# Reading a nanobody interface, swap by swap

The starting design is a 121-residue nanobody, modelled against a bacterial YCII-related domain-containing protein.

Target sequence: MKYVCLVYGEEKELHAMTAEGAAKLDADSLAYDRSLDQQGKLIIAQALQSVKTSKTVRRRKGKQLITDGPFAETKEQLLGFVMIEAKDLDEALDIAGEIPLAEIGTIEVRAIYNVPGS

Starting nanobody: QVQLVESGGGLVQAGGSLRLSCAASGFTSGSNFDWWYRQAPGKEREWVAAIYGPFGIIWYADSVKGRFTISRDNAKNTVYLQMNSLKPEDTAVYYCNVQGYDESGEQEQYWGQGTQVTVSA

Predicted structure:
């Protein structure tokens, strides 16, 4: 069964890390992704660019409306995601809890709805 | 195969400027973490600037803060080091470093061959 692990954190806290600490966090995250992949549990993992580069798009009465920044302005912002194959939600939560950013951020786990024909 | 090619080194007078480039190719996957290191004769290699591309997070060593600027062009897979107000103490071989994966999927650090920067008094 497929789950998405949405990785949230404060970009300001990442900026406060030492370069060596941030590099270790990144290396640990990549190593964990590889471990999941070797177990056949990784579908895809991606970090996102800074929230400062984001745009929000809406369409109303045929008009495209574009604004700077994310739709939701919260203390923790979406930083990336990890899509996994797990047998159930309990396994998905165990996998999510070992994501290195779980130590300083928040992981939201949600089952993926399978659309027929995809 | 992974290749890192540094360029832009040379001889410059104190107070001058140089721009270093590191063009990366051959990655199958890897880190978005890029470093500039330097090594002066008889000294250990030290980092001077780093960039984490996903969030645009940048670090500088205290010795270069305010004088050096790191940047990245993702479309060219190239990292730059703009060096201003150069001092004789900045004389070193400058290396770029990227952490990534080799062809067999092993995690490795990749180093360029280095480019010499010499700052005359």
């Amino acid at each position: 069964m497929k789950y998405v692990c949405l990785v949230y954190g404060e970009e300001k806290e990442l900026h406060a890390m030492t370069a060596e600490g941030a590099a270790k966090l990144d290396a640990d995250s990549l190593a964990y992704d590889r471990s999941l992949d070797q177990q056949g549990k990784l579908i895809i993992a991606q970090a996102l660019q800074s929230v400062k580069t984001s745009k929000t798009v809406r369409r109303r009465k045929g008009k495209q409306l574009i604004t700077d920044g994310p739709f939701a302005e919260t203390k923790e912002q979406l930083l990336g995601f990890v899509m996994i194959e797990a047998k159930d939600l309990d396994e998905a939560l165990d996998i999510a809890g070992e994501i290195p950013l779980a130590e300083i951020g928040t992981i939201e786990v949600r089952a993926i709805y399978n659309v027929p024909g995809s | 195969q992974v290749q890192l090619v540094e360029s832009g080194g040379g001889l410059v007078q104190a107070g001058g400027s140089l721009r270093l480039s590191c063009a990366a190719s051959g990655f199958t996957s890897g880190s978005n973490f890029d470093w500039w290191y330097r090594q002066a004769p008889g000294k250990e290699r030290e980092w001077v600037a780093a960039i984490y591309g996903p969030f645009g997070i940048i670090w500088y060593a205290d010795s270069v803060k305010g004088r050096f600027t790191i940047s990245r062009d993702n479309a060219k897979n190239t990292v730059y080091l703009q060096m201003n107000s150069l001092k004789p103490e900045d004389t070193a071989v400058y290396y770029c470093n990227v952490q990534g994966y080799d062809e067999s999927g092993e995690q490795e650090q990749y180093w360029g061959q280095g480019t010499q920067v010499t700052v005359s008094a």

Numbering runs sequentially along each chain rather than following an antibody scheme. Nothing here is measured: every structure and outcome is a computed prediction.

The nanobody lays Phe33, Trp35, Trp47 and Trp59 over the target's Met17 to Ala23 stretch. In its CDR2 loop, Tyr52 hydrogen-bonds to target Asp26, Pro54 pairs its backbone with target Gln49 and Ser50, and Phe55 and Ile57 meet target Leu14. From CDR3, Tyr101 reaches target Leu30 and Arg34.

Each candidate carries swaps in the nanobody and is compared with the running best, initially this design.

## p.Phe33Leu

Problem: Phe33, in CDR1, rests on target Ala22 and Ala23. What happens with leucine there?

Solution: Predicted binding is essentially unchanged, and the swap is not kept. Leu33 holds target Ala23 but loses Ala22, while nearby hydrogen bonds reshuffle. A smaller nonpolar group seems adequate for this alanine surface.

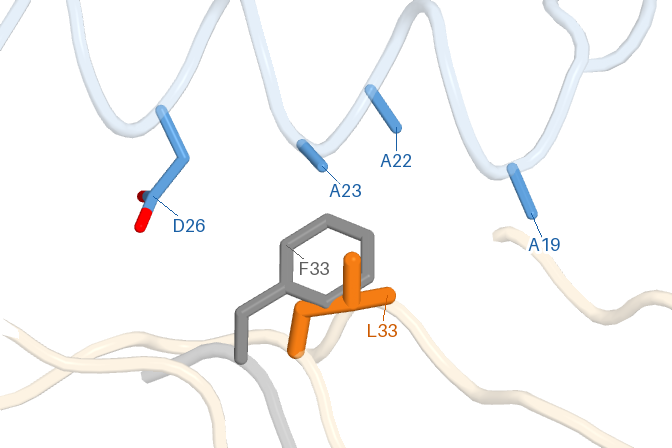
p.Phe33Leu beside target Ala22 and Ala23, with the old side chain gray, the new one orange and target residues blue. Dashes in these pictures mark polar contacts in a single prediction; the text goes by what most predictions agree on, which may be fewer bonds.

## p.Ser31Pro + p.Phe55Lys + p.Ile57Met

Problem: Ser31 has no steady partner, Phe55 lies against target Leu14 and Leu79, and Ile57 against Leu14 and His15. How do proline, lysine and methionine fare?

Solution: The candidate scores far below the running best, with no reliable placement on the target. Putting a charge among leucines is a plausible cost, though the swaps cannot be separated.

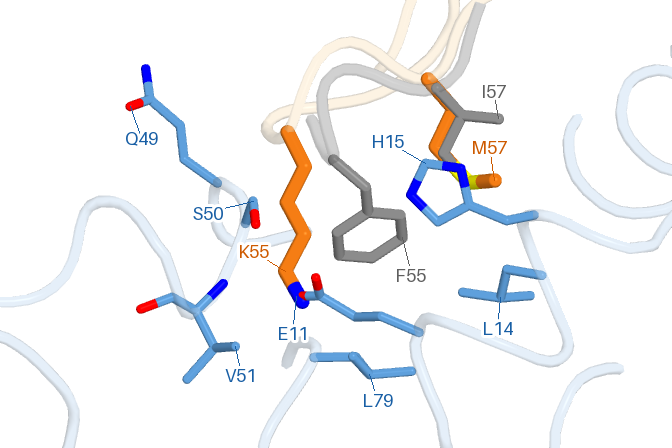
p.Phe55Lys and p.Ile57Met overlaid on the earlier pose, near target Leu14, His15 and Leu79.

## p.Pro54Arg

Problem: Pro54 touches target Ala47 and makes backbone hydrogen bonds with Gln49 and Ser50. What does arginine do here?

Solution: Predicted affinity rises, and this becomes the running best. Arg54 keeps target Ala47 and trades the old bonds for ones to the backbone of Leu48 and Leu79. Its neighbour Phe55 gains target Glu11 and Ser50. Proline has no hydrogen-bond donor, so supplying donors to the target's backbone may explain the gain.

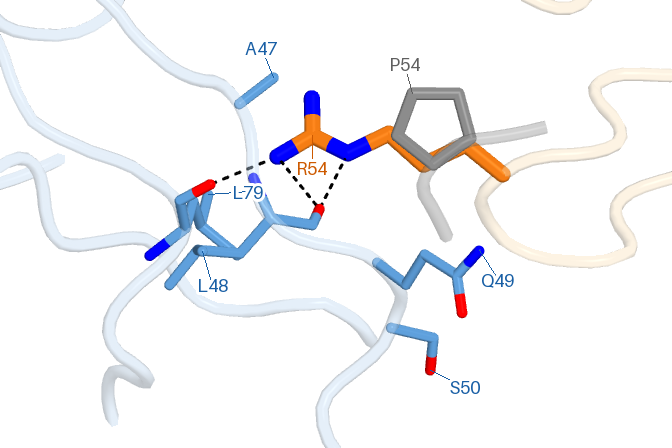
p.Pro54Arg among target Ala47, Leu48 and Leu79.

## p.Ser31Ile + p.Tyr52Phe + p.Gly105Gln

Problem: Ser31 lacks a stable contact, Tyr52 hydrogen-bonds to target Asp26, and Gly105 grazes target Arg34. What follows from isoleucine, phenylalanine and glutamine?

Solution: Predicted binding is sharply reduced, and the model finds no convincing arrangement. Phenylalanine lacks the hydroxyl that can bond to target Asp26, a possible cause that this combination cannot prove.

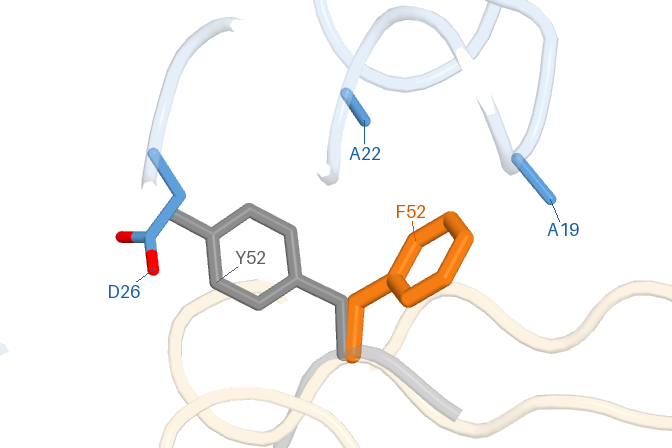
p.Tyr52Phe overlaid on the earlier pose, near target Ala22 and Asp26.

## p.Arg54Asn + p.Phe55Tyr + p.Trp59Thr

Problem: Arg54 bonds to the target's backbone, Phe55 meets its leucines, and Trp59 covers target Thr18, Ala19 and Ala22 while bonding to Met17's backbone. Can asparagine, tyrosine and threonine stand in?

Solution: The set is predicted to be very harmful, leaving the binding position uncertain. Threonine cannot cover the area of a tryptophan, but the other swaps also disturb established contacts.

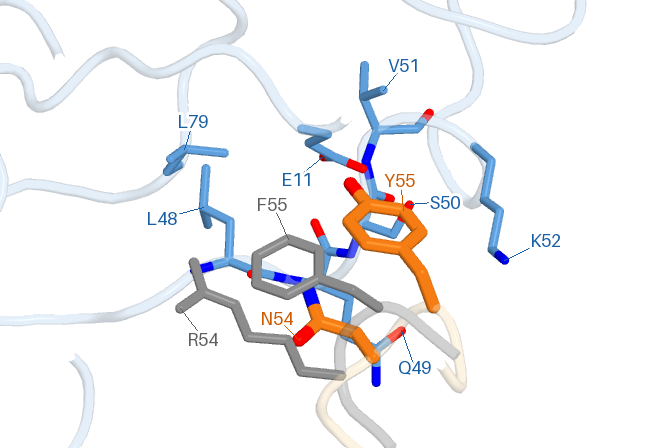
p.Phe55Tyr and p.Arg54Asn overlaid on the earlier pose, near target Leu48, Ser50 and Leu79.

## p.Ser31Pro + p.Arg54Pro + p.Phe55Arg

Problem: Ser31 has no regular partner, while Arg54 and Phe55 both reach target Leu79. What if the first two become prolines and the third arginine?

Solution: Predicted affinity falls steeply, and no dependable pose emerges. The candidate undoes an earlier gain and again puts a charge beside the target's leucines; either could contribute.

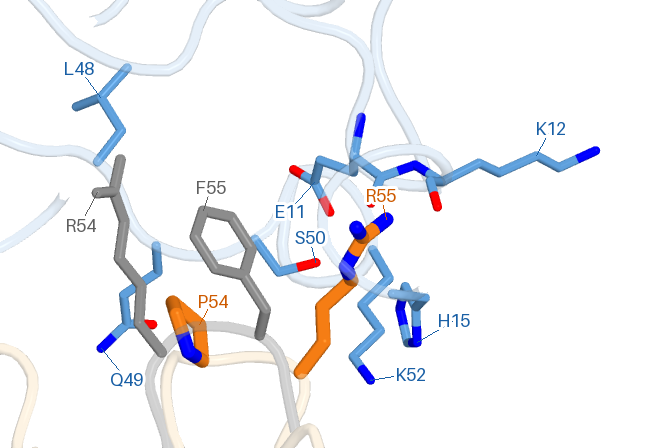
p.Phe55Arg and p.Arg54Pro overlaid on the earlier pose, near target Glu11, Leu48 and Ser50.

## p.Gln99Arg

Problem: Gln99, in CDR3, hydrogen-bonds to the backbone of target Ala23. How does a longer, positively charged side chain compare?

Solution: It scores about level with the running best, and Gln99 stays. Arg99 forms a salt bridge with target Glu20, but the Ala23 bond goes and the nanobody's Trp47 loses its hold on that same glutamate. The gains and losses appear to cancel.

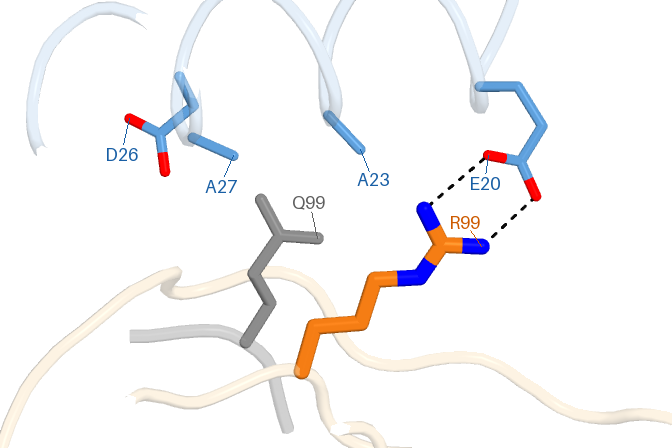
p.Gln99Arg near target Glu20 and Ala23.

## p.Ser31Leu + p.Phe33Gln + p.Ser104Gly

Problem: Ser31 has no lasting contact, Phe33 covers target Ala22 and Ala23, and Ser104 only brushes target Arg34. What do leucine, glutamine and glycine bring?

Solution: A large drop in predicted affinity follows, with no trustworthy pose. Polar glutamine may suit the alanines poorly, although the other swaps could share the blame.

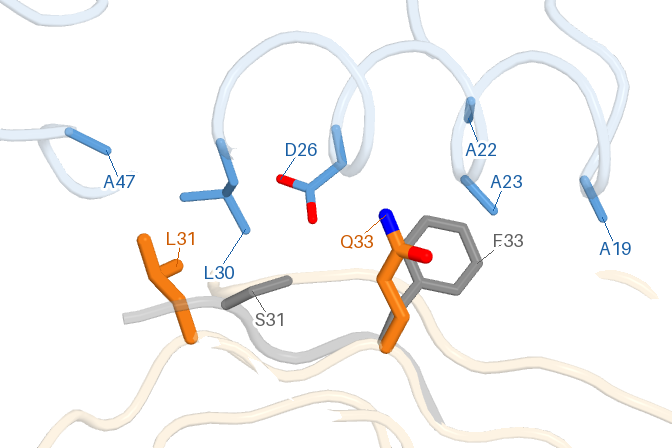
p.Phe33Gln and p.Ser31Leu overlaid on the earlier pose, near target Ala22, Ala23 and Leu30.

## p.Phe55Leu

Problem: Phe55 sits against target Glu11, Leu14, Ser50 and Leu79. How does another hydrophobic residue, leucine, perform?

Solution: Predicted binding is reduced, so Phe55 stays. Leu55 only skims its surroundings and no longer reaches target Leu79. Being nonpolar is apparently not enough, and the site probably needs the ring's size and shape.

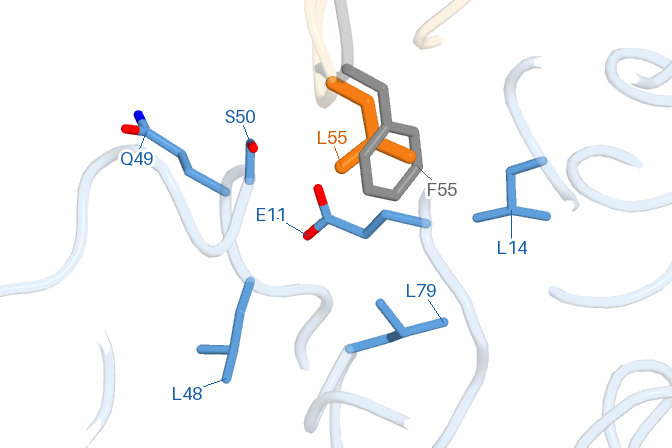
p.Phe55Leu among target Glu11, Leu14, Ser50 and Leu79.

## p.Tyr101Thr

Problem: Tyr101 leans on target Leu30. What is the effect of the much shorter threonine?

Solution: The swap is predicted to be harmless, but offers no advantage and is not carried forward. Thr101 hardly reaches target Leu30, suggesting that this contact contributes little in the current pose.

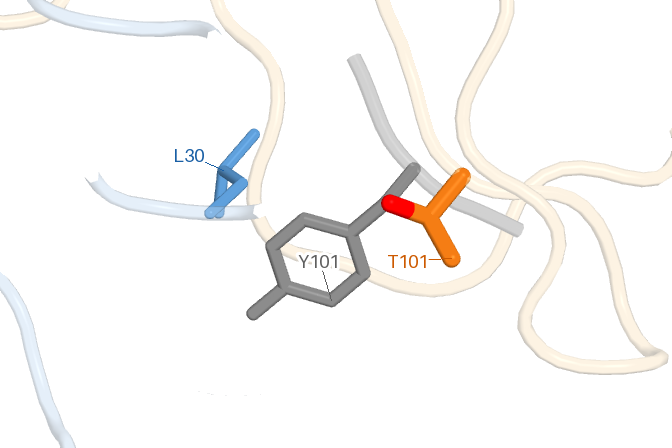
p.Tyr101Thr beside target Leu30.

## p.Ile57Pro

Problem: Ile57 nestles against target Leu14 and His15. What does proline make of this spot?

Solution: This single swap scores far below the running best, and the model cannot place the nanobody with confidence. Proline shortens the nonpolar reach, removes a backbone NH and restricts the chain, so lost packing or a distorted CDR2 could be responsible.

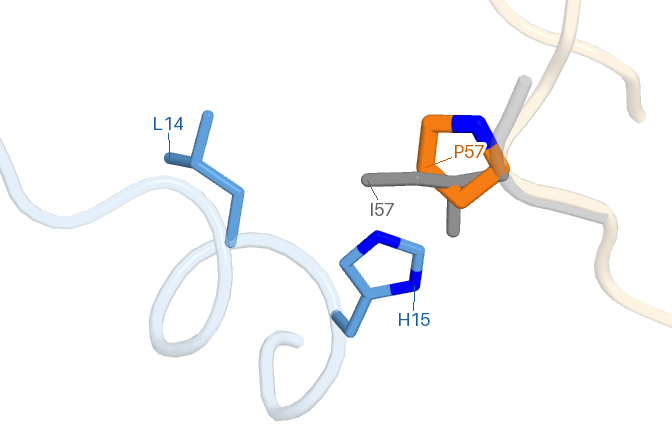
p.Ile57Pro overlaid on the earlier pose, beside target Leu14 and His15.

## p.Phe55Tyr + p.Gly56Arg + p.Gly105Asp

Problem: Phe55 contacts target Leu14 and Leu79, Gly56 has no steady partner, and Gly105 lightly touches target Arg34. How do tyrosine, arginine and aspartate work together?

Solution: Predicted binding is greatly reduced, with no well-defined pose. Tyrosine's hydroxyl may be awkward among leucines, but it is never tested alone, and replacing glycines can also strain loops.

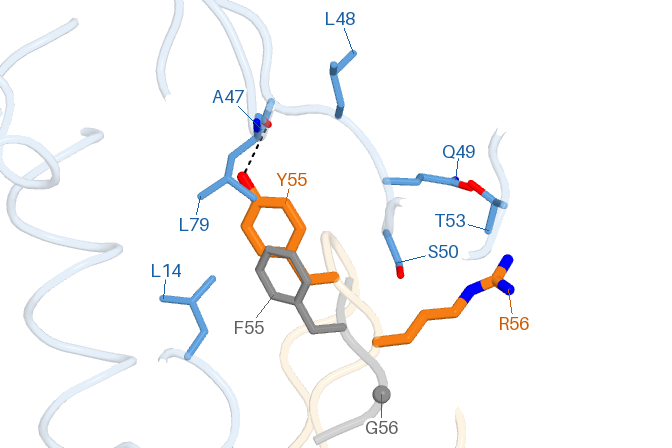
p.Phe55Tyr and p.Gly56Arg near target Leu14, Ser50 and Leu79.

## p.Phe33Tyr + p.Tyr101Ile + p.Gly105Glu

Problem: Phe33 rests on target Ala22 and Ala23, Tyr101 on Leu30, and Gly105 just reaches Arg34. What comes of tyrosine, isoleucine and glutamate?

Solution: The combination is predicted to be severely harmful, and its placement is unresolved. Position 101 has already tolerated a smaller residue, which casts some suspicion on the other swaps without settling the cause.

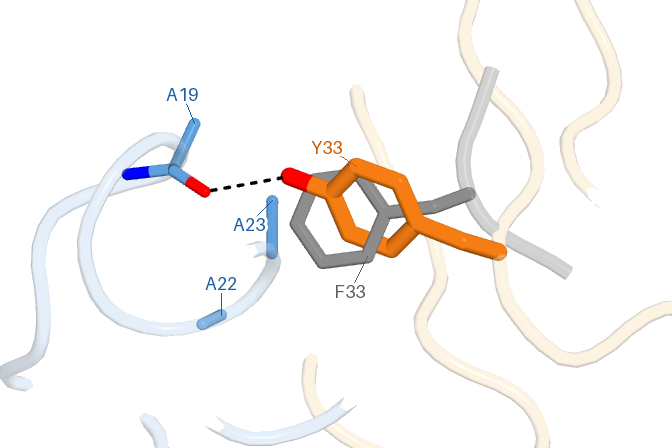
p.Phe33Tyr near target Ala19, Ala22 and Ala23.

## p.Gly56Asp + p.Glu103Leu + p.Glu106Trp

Problem: Gly56 and Glu103 lack stable partners, while Glu106 forms a salt bridge with target Arg34. What happens with aspartate, leucine and tryptophan?

Solution: Predicted binding is improved, and all three swaps enter the running best. Asp56 makes a salt bridge with target Lys52. Trp106 gives up the bridge to target Arg34 but still lies against it, and Leu103 has no steady contact. The new charge pair and broad ring are plausible contributors, though neither is tested separately.

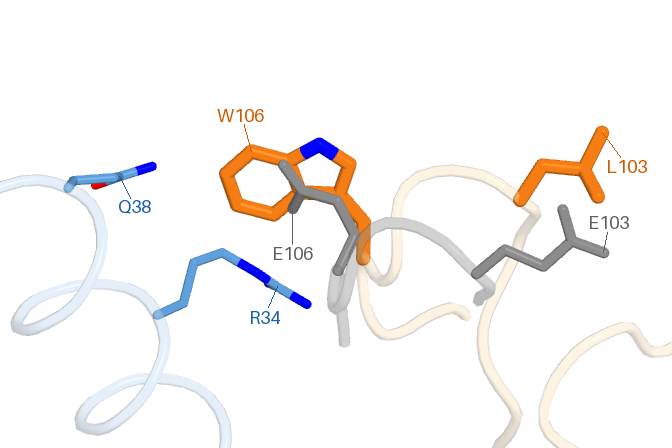
p.Glu106Trp and p.Glu103Leu near target Arg34 and Gln38.

## p.Phe33Leu + p.Arg54Pro + p.Gly105Thr

Problem: Phe33 now covers target Ala22, Ala23 and Asp26, Arg54 bonds to the backbone of Leu48 and Leu79, and Gly105's backbone bonds to Arg34. How do leucine, proline and threonine compare?

Solution: Predicted affinity falls, and the running best stands. Leu33 retains only target Ala23, Pro54 bonds to target Ser50 instead, and Thr105 has no lasting contact. Proline's return is a reasonable suspect, since it scores below arginine when compared alone.

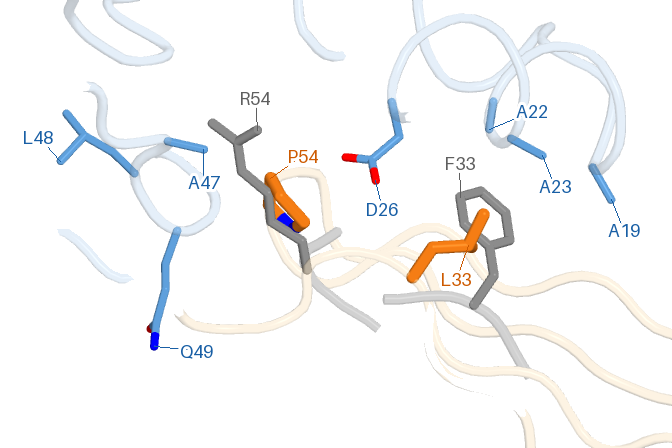
p.Arg54Pro and p.Phe33Leu near target Ala23, Ala47 and Leu48.

## p.Phe33Ser + p.Tyr52Ala + p.Gly105Ser

Problem: Phe33 and Tyr52 both touch target Asp26, Tyr52 with a hydrogen bond, and Gly105 bonds to target Arg34. What do serine, alanine and serine change?

Solution: The candidate lands far below the running best in score, without a credible pose. Removing both rings probably leaves the target helix poorly covered, though the individual effects are unknown.

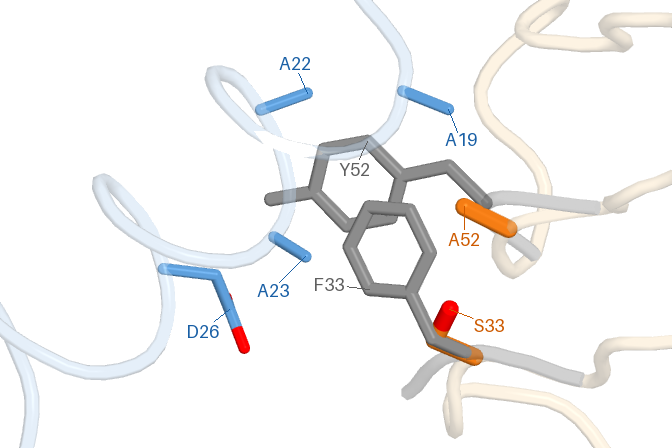
p.Phe33Ser and p.Tyr52Ala overlaid on the earlier pose, near target Ala22, Ala23 and Asp26.

## p.Tyr52His + p.Arg54Thr + p.Gly105Thr

Problem: Tyr52 bonds to target Asp26, Arg54 to the backbone of Leu48 and Leu79, and Gly105 to Arg34. What results from histidine and two threonines?

Solution: Together they are predicted to be helpful, giving a new running best with a shifted pose. His52 preserves the bond to target Asp26. Thr54 bonds to target Leu48's backbone and nestles against Leu48 and Leu79, while Thr105 has no steady partner.

The nanobody's Gly53 now pairs with target Ser50's backbone, and Phe55 exchanges target Glu11 and Ser50 for Met17 and Leu25. Shorter side chains may let CDR2 settle into a more hydrophobic setting, but no single swap can claim the credit.

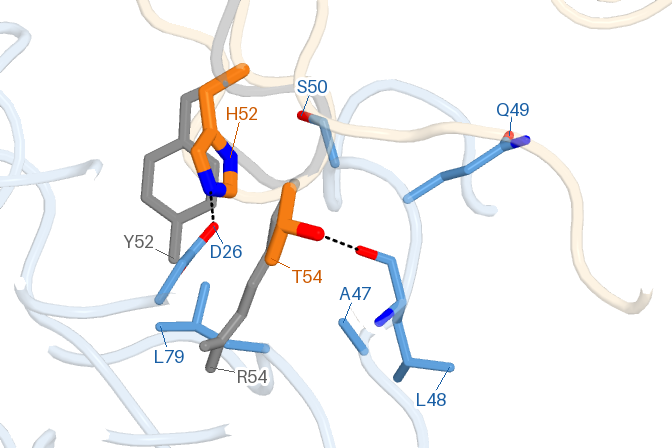
p.Arg54Thr and p.Tyr52His near target Asp26, Leu48 and Leu79, with the old binder overlaid on the new pose.

## The resulting design

That candidate is the overall best, scoring far above the start with a confidently predicted interface.

Final nanobody: QVQLVESGGGLVQAGGSLRLSCAASGFTSGSNFDWWYRQAPGKEREWVAAIHGTFDIIWYADSVKGRFTISRDNAKNTVYLQMNSLKPEDTAVYYCNVQGYDLSTWQEQYWGQGTQVTVSA

It carries p.Tyr52His + p.Pro54Thr + p.Gly56Asp + p.Glu103Leu + p.Gly105Thr + p.Glu106Trp. In this model, Leu103 reaches target Ala45, and Trp106 spreads across target Leu30, Asp33, Arg34, Asp37 and Leu42.

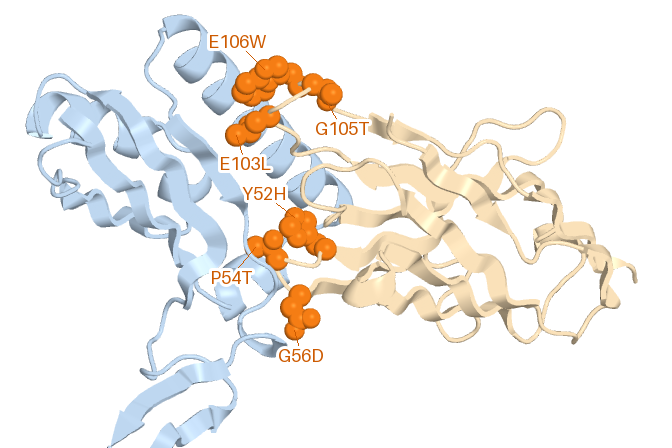
The final complex, with the target pale blue, the binder pale orange and side chains that differ from the start as orange spheres.

## What this target wants

The predictions favor an interface centred on CDR2. The nanobody's Phe55 fills a hydrophobic patch of target Leu14, Met17, Leu25 and Leu79, with Ile57 alongside. Position 52 suits a ring that can hydrogen-bond to target Asp26, and position 54 a residue that bonds to target Leu48's backbone, as arginine and threonine do. Aspartate at 56 complements target Lys52, and tryptophan at 106 covers the area around target Arg34, though their support comes from a combined change.

Over the target's alanine-rich helix, the models retain Trp35, Trp47 and Trp59, with phenylalanine or leucine at 33. Positions 99 and 101 appear more forgiving.

The clearest things to avoid are proline at 57, leucine at 55 and a return to proline at 54. Combinations that put polar or charged groups at 33 or 55, or remove the donor at 52, are also predicted to bind much more poorly, although those swaps are never isolated.